# Fitting an antibody to an ABM domain, one side chain at a time

The target was an ABM domain-containing protein from the bacterial family Erythrobacteraceae. Its binding site combined a largely hydrophobic helical surface with neighbouring strands that mixed nonpolar and charged side chains.

Target sequence: MLIVLAEANLGEGALDAGRDAFPAMVEASRAEEGCLGYSYAVDILDASKFVIVEKWVDDAALAFHFQTPHMAKFQQALQGLDIEITELAKYQADDGSPLM

The binder was an antibody Fv, made of a heavy and a light variable domain.

Starting design: VH: EVQLVQSGAEVKKPGSSVKVSCKASGYDFLLSRIHWVRQAPGQGLEWIGEILPALGIIKYNQKFKDRATLTVDKSTSTAYMELSSLRSEDTAVYYCARSILRRDEGGADVWGQGTLVTVSS VL: DIQMTQSPSSVSASVGDRVTITCKASQSIGIDRAWYQQKPGKSPKLLIYKGGNLYSGVPSRFSDSGSGTDFTLTISSLQPEDFATYFCQQYYNGRMTFGGGTKVEIK

Backbone model:
Amino acid sequence: MLIVLAEANLGEGALDAGRDAFPAMVEASRAEEGCLGYSYAVDILDASKFVIVEKWVDDAALAFHFQTPHMAKFQQALQGLDIEITELAKYQADDGSPLM
Amino acid sequence: EVQLVQSGAEVKKPGSSVKVSCKASGYDFLLSRIHWVRQAPGQGLEWIGEILPALGIIKYNQKFKDRATLTVDKSTSTAYMELSSLRSEDTAVYYCARSILRRDEGGADVWGQGTLVTVSS
Amino acid sequence: DIQMTQSPSSVSASVGDRVTITCKASQSIGIDRAWYQQKPGKSPKLLIYKGGNLYSGVPSRFSDSGSGTDFTLTISSLQPEDFATYFCQQYYNGRMTFGGGTKVEIK
């Protein structure tokens, strides 16, 4: 499976300005067949920092995600937001093990 | 091999536009920024702007924001820079360059070969 | 924008010399800086990123030192292949600003 980790800095008011777009993107992404997890979070110590965690079955699922209508709509919404992506990477991962 | 391959040299008249292409290969095109940088003859490097293909997020140097347009074609892994209302001072080599969005990395590590754009009457 | 003032504009040196090139940023950029080497007719090549990390394949004679406002590229023992133009660069605010360049020439 793939794990995608991203981080973004939000400018003043960007979280509120995205209050419709962010949940819509998360809900639509979670509904994709190849999506194993999709979450946006704000850092508890820094409200300007977005932390993004995504899990995908494989590279084909991730490629499909970038082609969806909800991704295109989200990209449009991002044009009006004060947001800077500071980290974006994918990782090949196994299914994981129980802790301990 | 990670590569950025640019379109060929162009000769343009003042007032026209130019569109330079940059085809990426050997890495995940969507997950890295593409920067555009130009260099006039005998001069230094000047940043035009950047695009993050995955999200379509674009930043422009304020100097160019009214004349430059950055786009990508995700299906061909190709970035484009269009510069309109060309003047003689826009004569330069135009480069595309990749930067990786990782906390422990930085800078532009892969550069295209450059595209000479000559603006003359 | 963050201004990058690079000096000197040129330096004449011999093989084996120690060469220093300085940059001053108009505000603190921390370690979000890079150095590039460019030879005539070629694209720039990344030498150093993130405040002193050598890019893959770059010889250890290249180093970066200094603060977030005043920093220096040092070539400890100049080699024949090091005659080129060098640029400093900041990427602190998600925008690229380059120094004016330093041409290192044979004395």

Residues are numbered sequentially along each chain, not by an antibody convention, and binder positions are marked heavy or light. Each step tested one edit on the best design so far. No experiments stand behind these structures or binding outcomes; all are predictions.

## Step 1: heavy Leu30Ile

With heavy Leu30Ile in place, the antibody was predicted to bind about as before. In this CDR-H1 position, leucine rested against target Phe66, and isoleucine did the same. The aromatic ring apparently accepted either branching pattern, and leucine stayed.

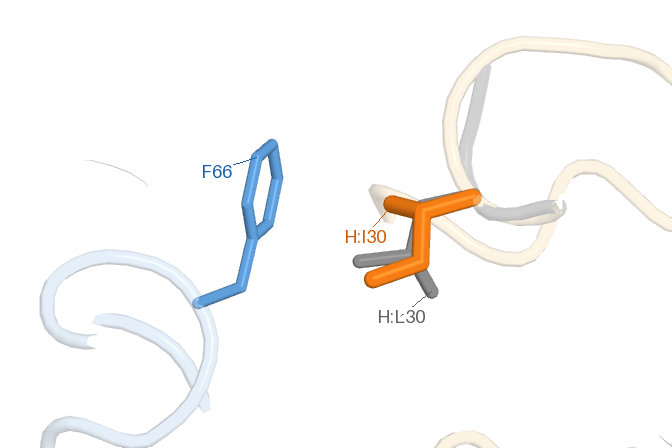
Heavy Leu30Ile, with the old side chain in gray, the new one in orange and target Phe66 in blue. These views use one predicted model apiece and draw its polar contacts as dashes; some don't hold up in repeat predictions, and the text doesn't count them.

## Step 2: heavy Asp28Lys

Under heavy Asp28Lys, predicted affinity fell sharply. The CDR-H1 aspartate had formed a salt bridge with target Lys90, whereas the variant could not be placed reliably on the target. Turning an attractive pair into two positive charges was the likely cause, and the edit was dropped.

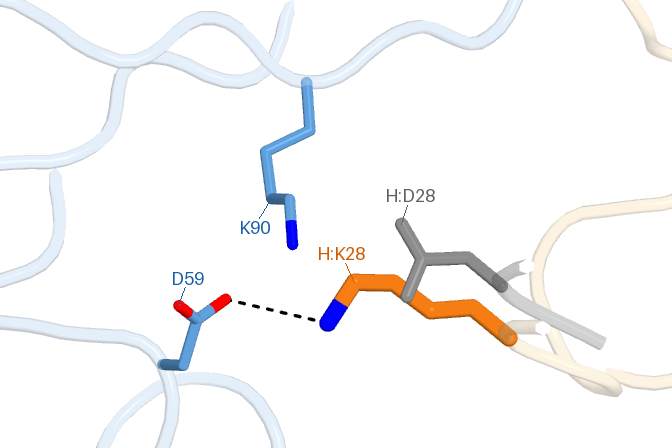
Heavy Asp28Lys, shown with target Asp59 and Lys90.

## Step 3: heavy Ala54Lys

Compared with the best design so far, heavy Ala54Lys ranked far lower for predicted binding. This CDR-H2 alanine had nestled against target Phe66 while its backbone hydrogen-bonded to Gln75. With lysine, no dependable binding arrangement emerged. A long, charged side chain probably could not fit where a methyl group had met a hydrophobic surface, so alanine remained.

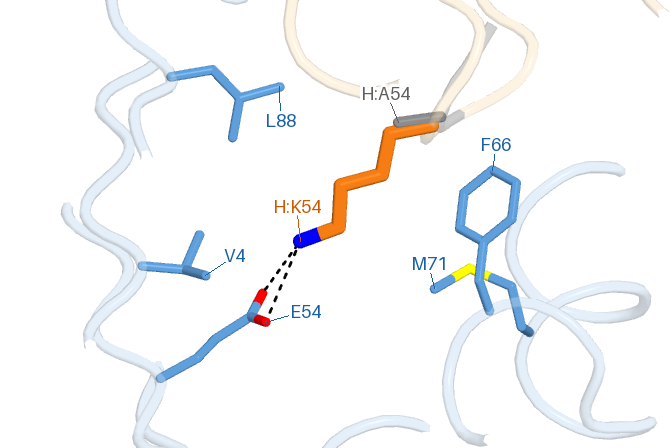
Heavy Ala54Lys among target Val4, Glu54, Phe66, Met71 and Leu88.

## Step 4: heavy Arg102Lys

Next came heavy Arg102Lys, which left modelled binding much the same. The CDR-H3 arginine only grazed target Glu87, Ala89 and Tyr91, while lysine settled against Ala89. Both offered a flexible chain with a positive tip, which may explain the tie. Arginine was kept.

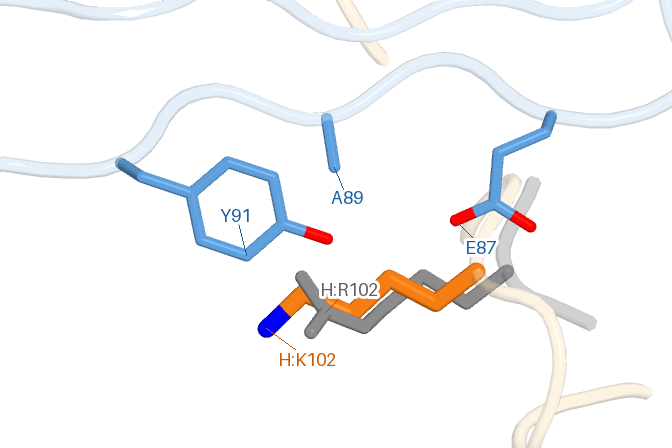
Heavy Arg102Lys beside target Glu87, Ala89 and Tyr91.

## Step 5: light Asn93Leu

Once light Asn93Leu was introduced, the antibody was expected to bind about as tightly as before. The CDR-L3 asparagine brushed target Glu84, and leucine made similarly faint contact with Asn9 and Glu84. Elsewhere, heavy Arg103 gained packing against target Glu87, to no evident benefit. The edit was set aside.

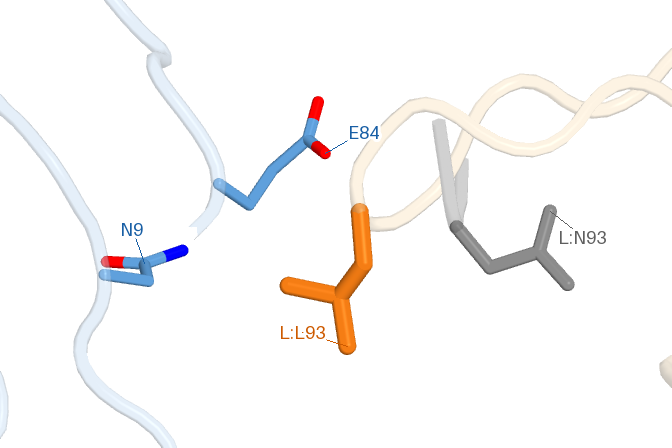
Light Asn93Leu near target Asn9 and Glu84.

## Step 6: light Tyr91Arg

Under light Tyr91Arg, predicted affinity went up. Tyrosine at this CDR-L3 position had no lasting contact with the target, but arginine formed a salt bridge with target Glu84. Its reach and positive charge plausibly suited that acidic strand residue. The variant became the best design so far.

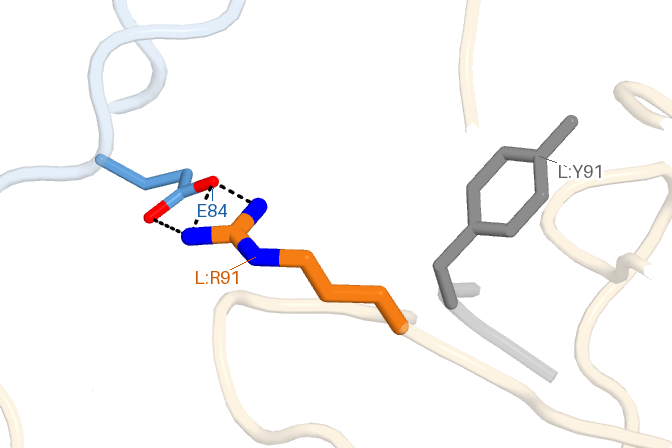
Light Tyr91Arg with target Glu84.

## Step 7: heavy Leu101Val

Against the best design so far, heavy Leu101Val ranked higher for computed binding. Both CDR-H3 residues lay along the target strand from Ile85 to Leu88 and made a backbone-to-backbone hydrogen bond with Leu88. The difference appeared next door, where heavy Arg102 gained packing and a salt bridge with target Glu87.

Valine is smaller and favors an extended backbone, so it may have helped the loop settle along the strand and positioned its neighbour better. The edit was carried forward.

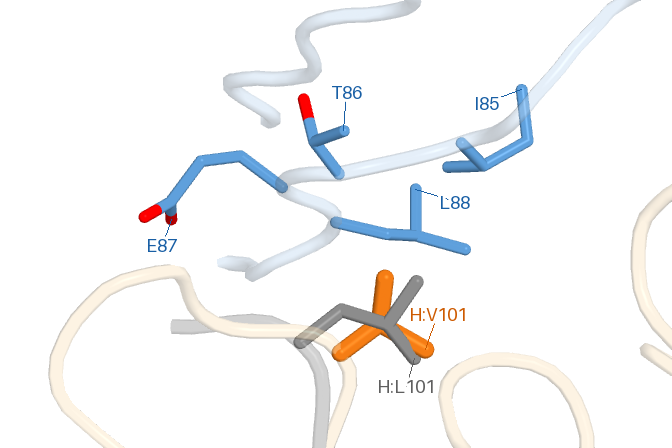
Heavy Leu101Val alongside target Ile85, Thr86, Glu87 and Leu88.

## Step 8: heavy Gly56Leu

Consider heavy Gly56Leu, which improved predicted binding. Lacking a side chain, the CDR-H2 glycine scarcely reached target Gln75, whereas leucine packed against it. Glutamine has a polar tip but a hydrocarbon stem, and covering that stem could account for the gain. Leucine joined the best design so far.

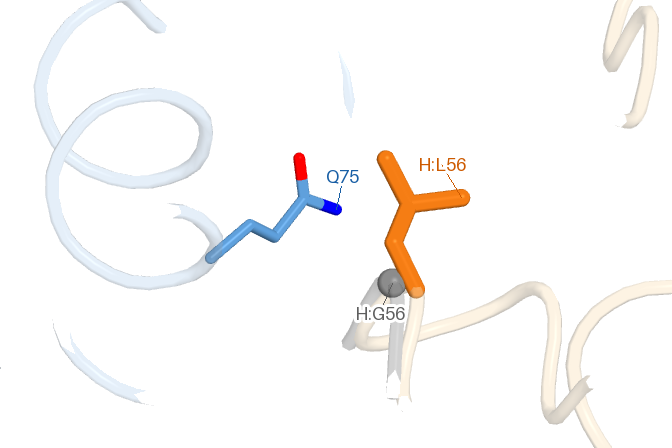
Heavy Gly56Leu next to target Gln75.

## Step 9: heavy Leu30Arg

With heavy Leu30Arg, the antibody was modelled as binding much as it had. Arginine preserved leucine's contact with target Phe66, presumably through its long stem, but brought a positive charge near target Lys90. The position seemed tolerant even of that, though leucine was retained.

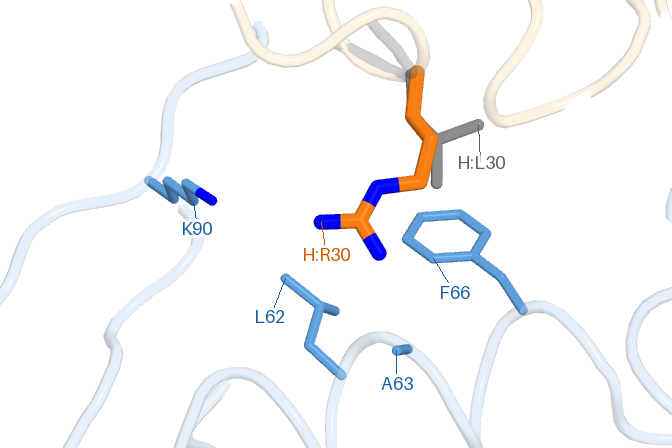
Heavy Leu30Arg with target Leu62, Ala63, Phe66 and Lys90.

## Step 10: heavy Leu31Phe

Under heavy Leu31Phe, computed affinity held roughly steady. The CDR-H1 leucine lay against target Leu88 and Lys90. Phenylalanine kept those partners and also reached Val4, Leu62, Phe66 and Ala89. The contacts did not explain why this wider footprint brought no gain, and the edit was not adopted.

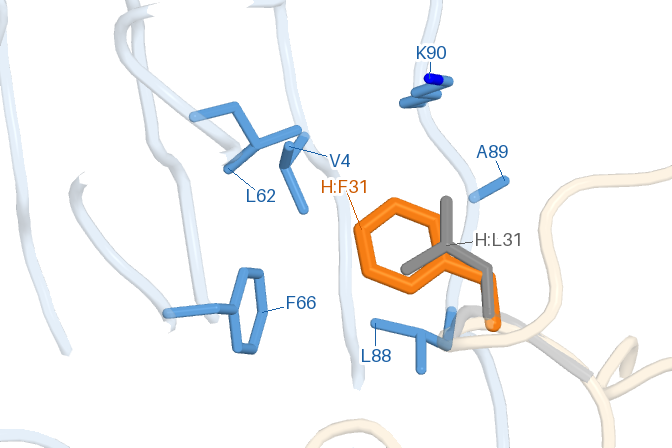
Heavy Leu31Phe among target Val4, Leu62, Phe66, Leu88, Ala89 and Lys90.

## Step 11: light Arg91His

Set beside the best design so far, light Arg91His ranked lower for predicted binding. Arginine's salt bridge to target Glu84 disappeared, and histidine found no stable contact in its place. Heavy Arg33 lost its own bridge to that glutamate too.

Histidine is shorter and mostly neutral, so, like the original tyrosine, it probably could not deliver a positive charge to this spot. Arginine stayed.

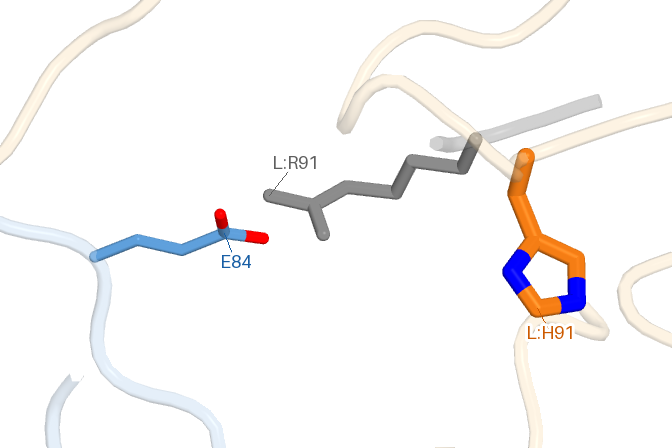
Light Arg91His, shown with target Glu84.

## Step 12: heavy Ile57Trp

Then came heavy Ile57Trp, which greatly worsened modelled binding. The CDR-H2 isoleucine had fitted against target Leu78 and Ile85. Tryptophan kept Leu78 but traded Ile85 for Ile83, and nearby heavy Leu55 lost its packing against target Phe74 and Leu78. Although hydrophobic, the large ring seemed to disturb the fit of the surrounding loop. It was rejected.

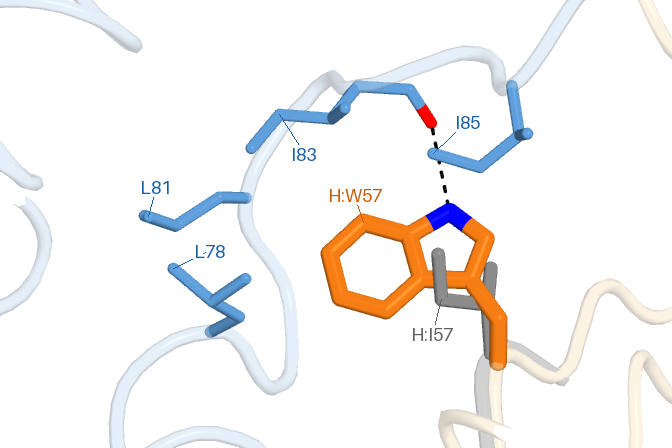
Heavy Ile57Trp among target Leu78, Leu81, Ile83 and Ile85.

## Step 13: heavy Arg33Tyr

Once heavy Arg33Tyr was made, the antibody was predicted to bind more loosely. The CDR-H1 arginine had paired with target Glu84 and hydrogen-bonded to the backbone of Ile85. Tyrosine preserved the hydrogen bond and leaned on Ile85, while the backbone of light Gly94 gained a hydrogen bond to target Glu84.

However, that glutamate lost its salt bridges to this position, heavy Lys59 and light Arg91. The new contacts apparently could not replace the charged network, so arginine was kept.

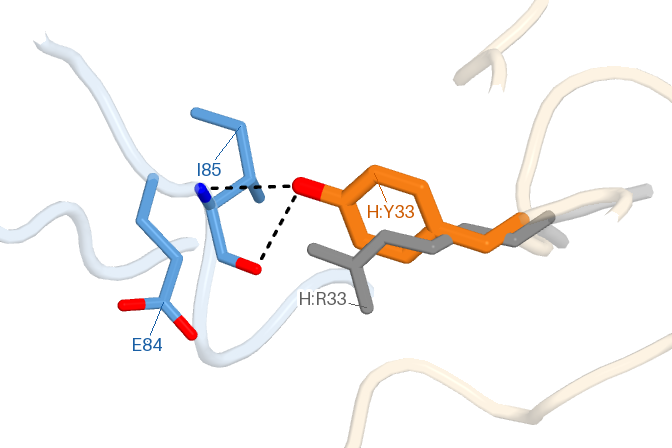
Heavy Arg33Tyr beside target Glu84 and Ile85.

## Step 14: heavy Glu105Phe

Under heavy Glu105Phe, predicted affinity rose. Neither residue at this CDR-H3 position touched the target consistently, so direct contacts offered no explanation. Removing a negative charge from a loop facing an acidic surface, or altering that loop's shape, might have helped, but both ideas were conjecture. The edit was carried forward.

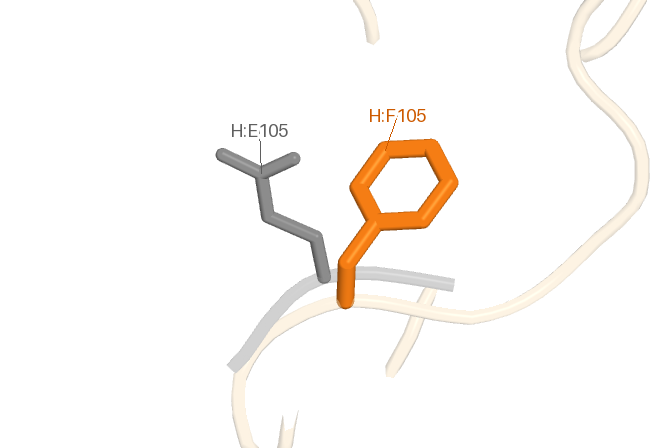
Heavy Glu105Phe, with no target residue close enough to be drawn.

## Step 15: light Gly94Lys

Relative to the best design so far, light Gly94Lys ranked about equally for computed binding. The CDR-L3 glycine had only skimmed target Glu84, while lysine lay against it and formed a salt bridge with target Asp82. The cost of ordering a flexible lysine and stripping away its water may have offset the attraction. Glycine remained.

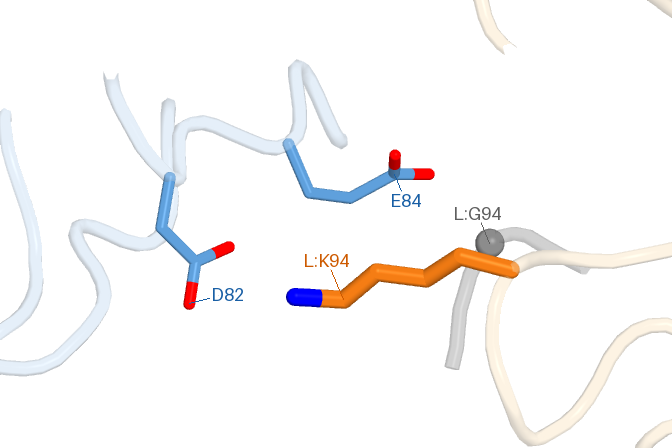
Light Gly94Lys near target Asp82 and Glu84.

## Step 16: heavy Arg103Lys

Take heavy Arg103Lys, which left predicted binding essentially alone. Both CDR-H3 residues formed a salt bridge with target Glu7 and a backbone hydrogen bond to Glu87. Lysine gave up the packing against Glu7, exchanged a backbone hydrogen bond with Thr86 for packing there, and came close to target Lys49. Preserving the charge pair may have been enough for a tie, and arginine stayed.

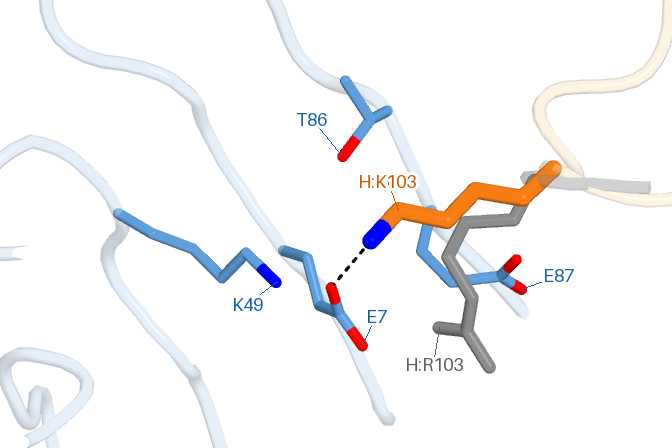
Heavy Arg103Lys with target Glu7, Lys49, Thr86 and Glu87.

## The resulting design

The overall best was the variant from step 14, combining heavy Gly56Leu/Leu101Val/Glu105Phe with light Tyr91Arg. It ranked far above the start for predicted binding, and its interface was modelled with confidence.

Final design: VH: EVQLVQSGAEVKKPGSSVKVSCKASGYDFLLSRIHWVRQAPGQGLEWIGEILPALLIIKYNQKFKDRATLTVDKSTSTAYMELSSLRSEDTAVYYCARSIVRRDFGGADVWGQGTLVTVSS VL: DIQMTQSPSSVSASVGDRVTITCKASQSIGIDRAWYQQKPGKSPKLLIYKGGNLYSGVPSRFSDSGSGTDFTLTISSLQPEDFATYFCQQRYNGRMTFGGGTKVEIK

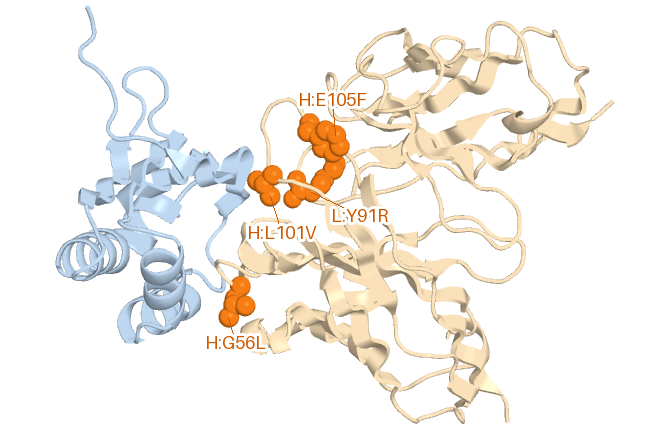
The whole final complex, with the target in pale blue, the binder in pale orange and the side chains that differ from the start as orange spheres.

## What this target wants from a binder

On the strands, the predictions favored complementary charge. Target Glu84 was met by heavy Arg33, heavy Lys59 and light Arg91, and replacing either arginine with an aromatic residue weakened modelled binding. Heavy Arg102 and Arg103 paired with target Glu87 and Glu7, respectively, and lysine was tolerated at each when tried. Target Lys90 was matched by the acidic heavy Asp28. At heavy 101, valine was preferred to leucine for lying along the strand.

Around the helices, the predictions favored nonpolar side chains of modest size: alanine at heavy 54 against target Phe66, leucines at heavy 55 and 56 against Phe74, Gln75 and Leu78, and isoleucine at heavy 57 spanning Leu78 and Ile85. Heavy 30 and 31 were forgiving of the substitutions tried. Away from direct contact, phenylalanine was preferred to glutamate at heavy 105, for reasons that stayed unclear.

The predictions argued most strongly against reversing the charge at heavy 28, putting a long charged residue at heavy 54 and placing a bulky ring at heavy 57. Extra contacts alone did not guarantee a gain, and the favored designs kept both the hydrophobic fit and the salt bridges around target Glu84 intact.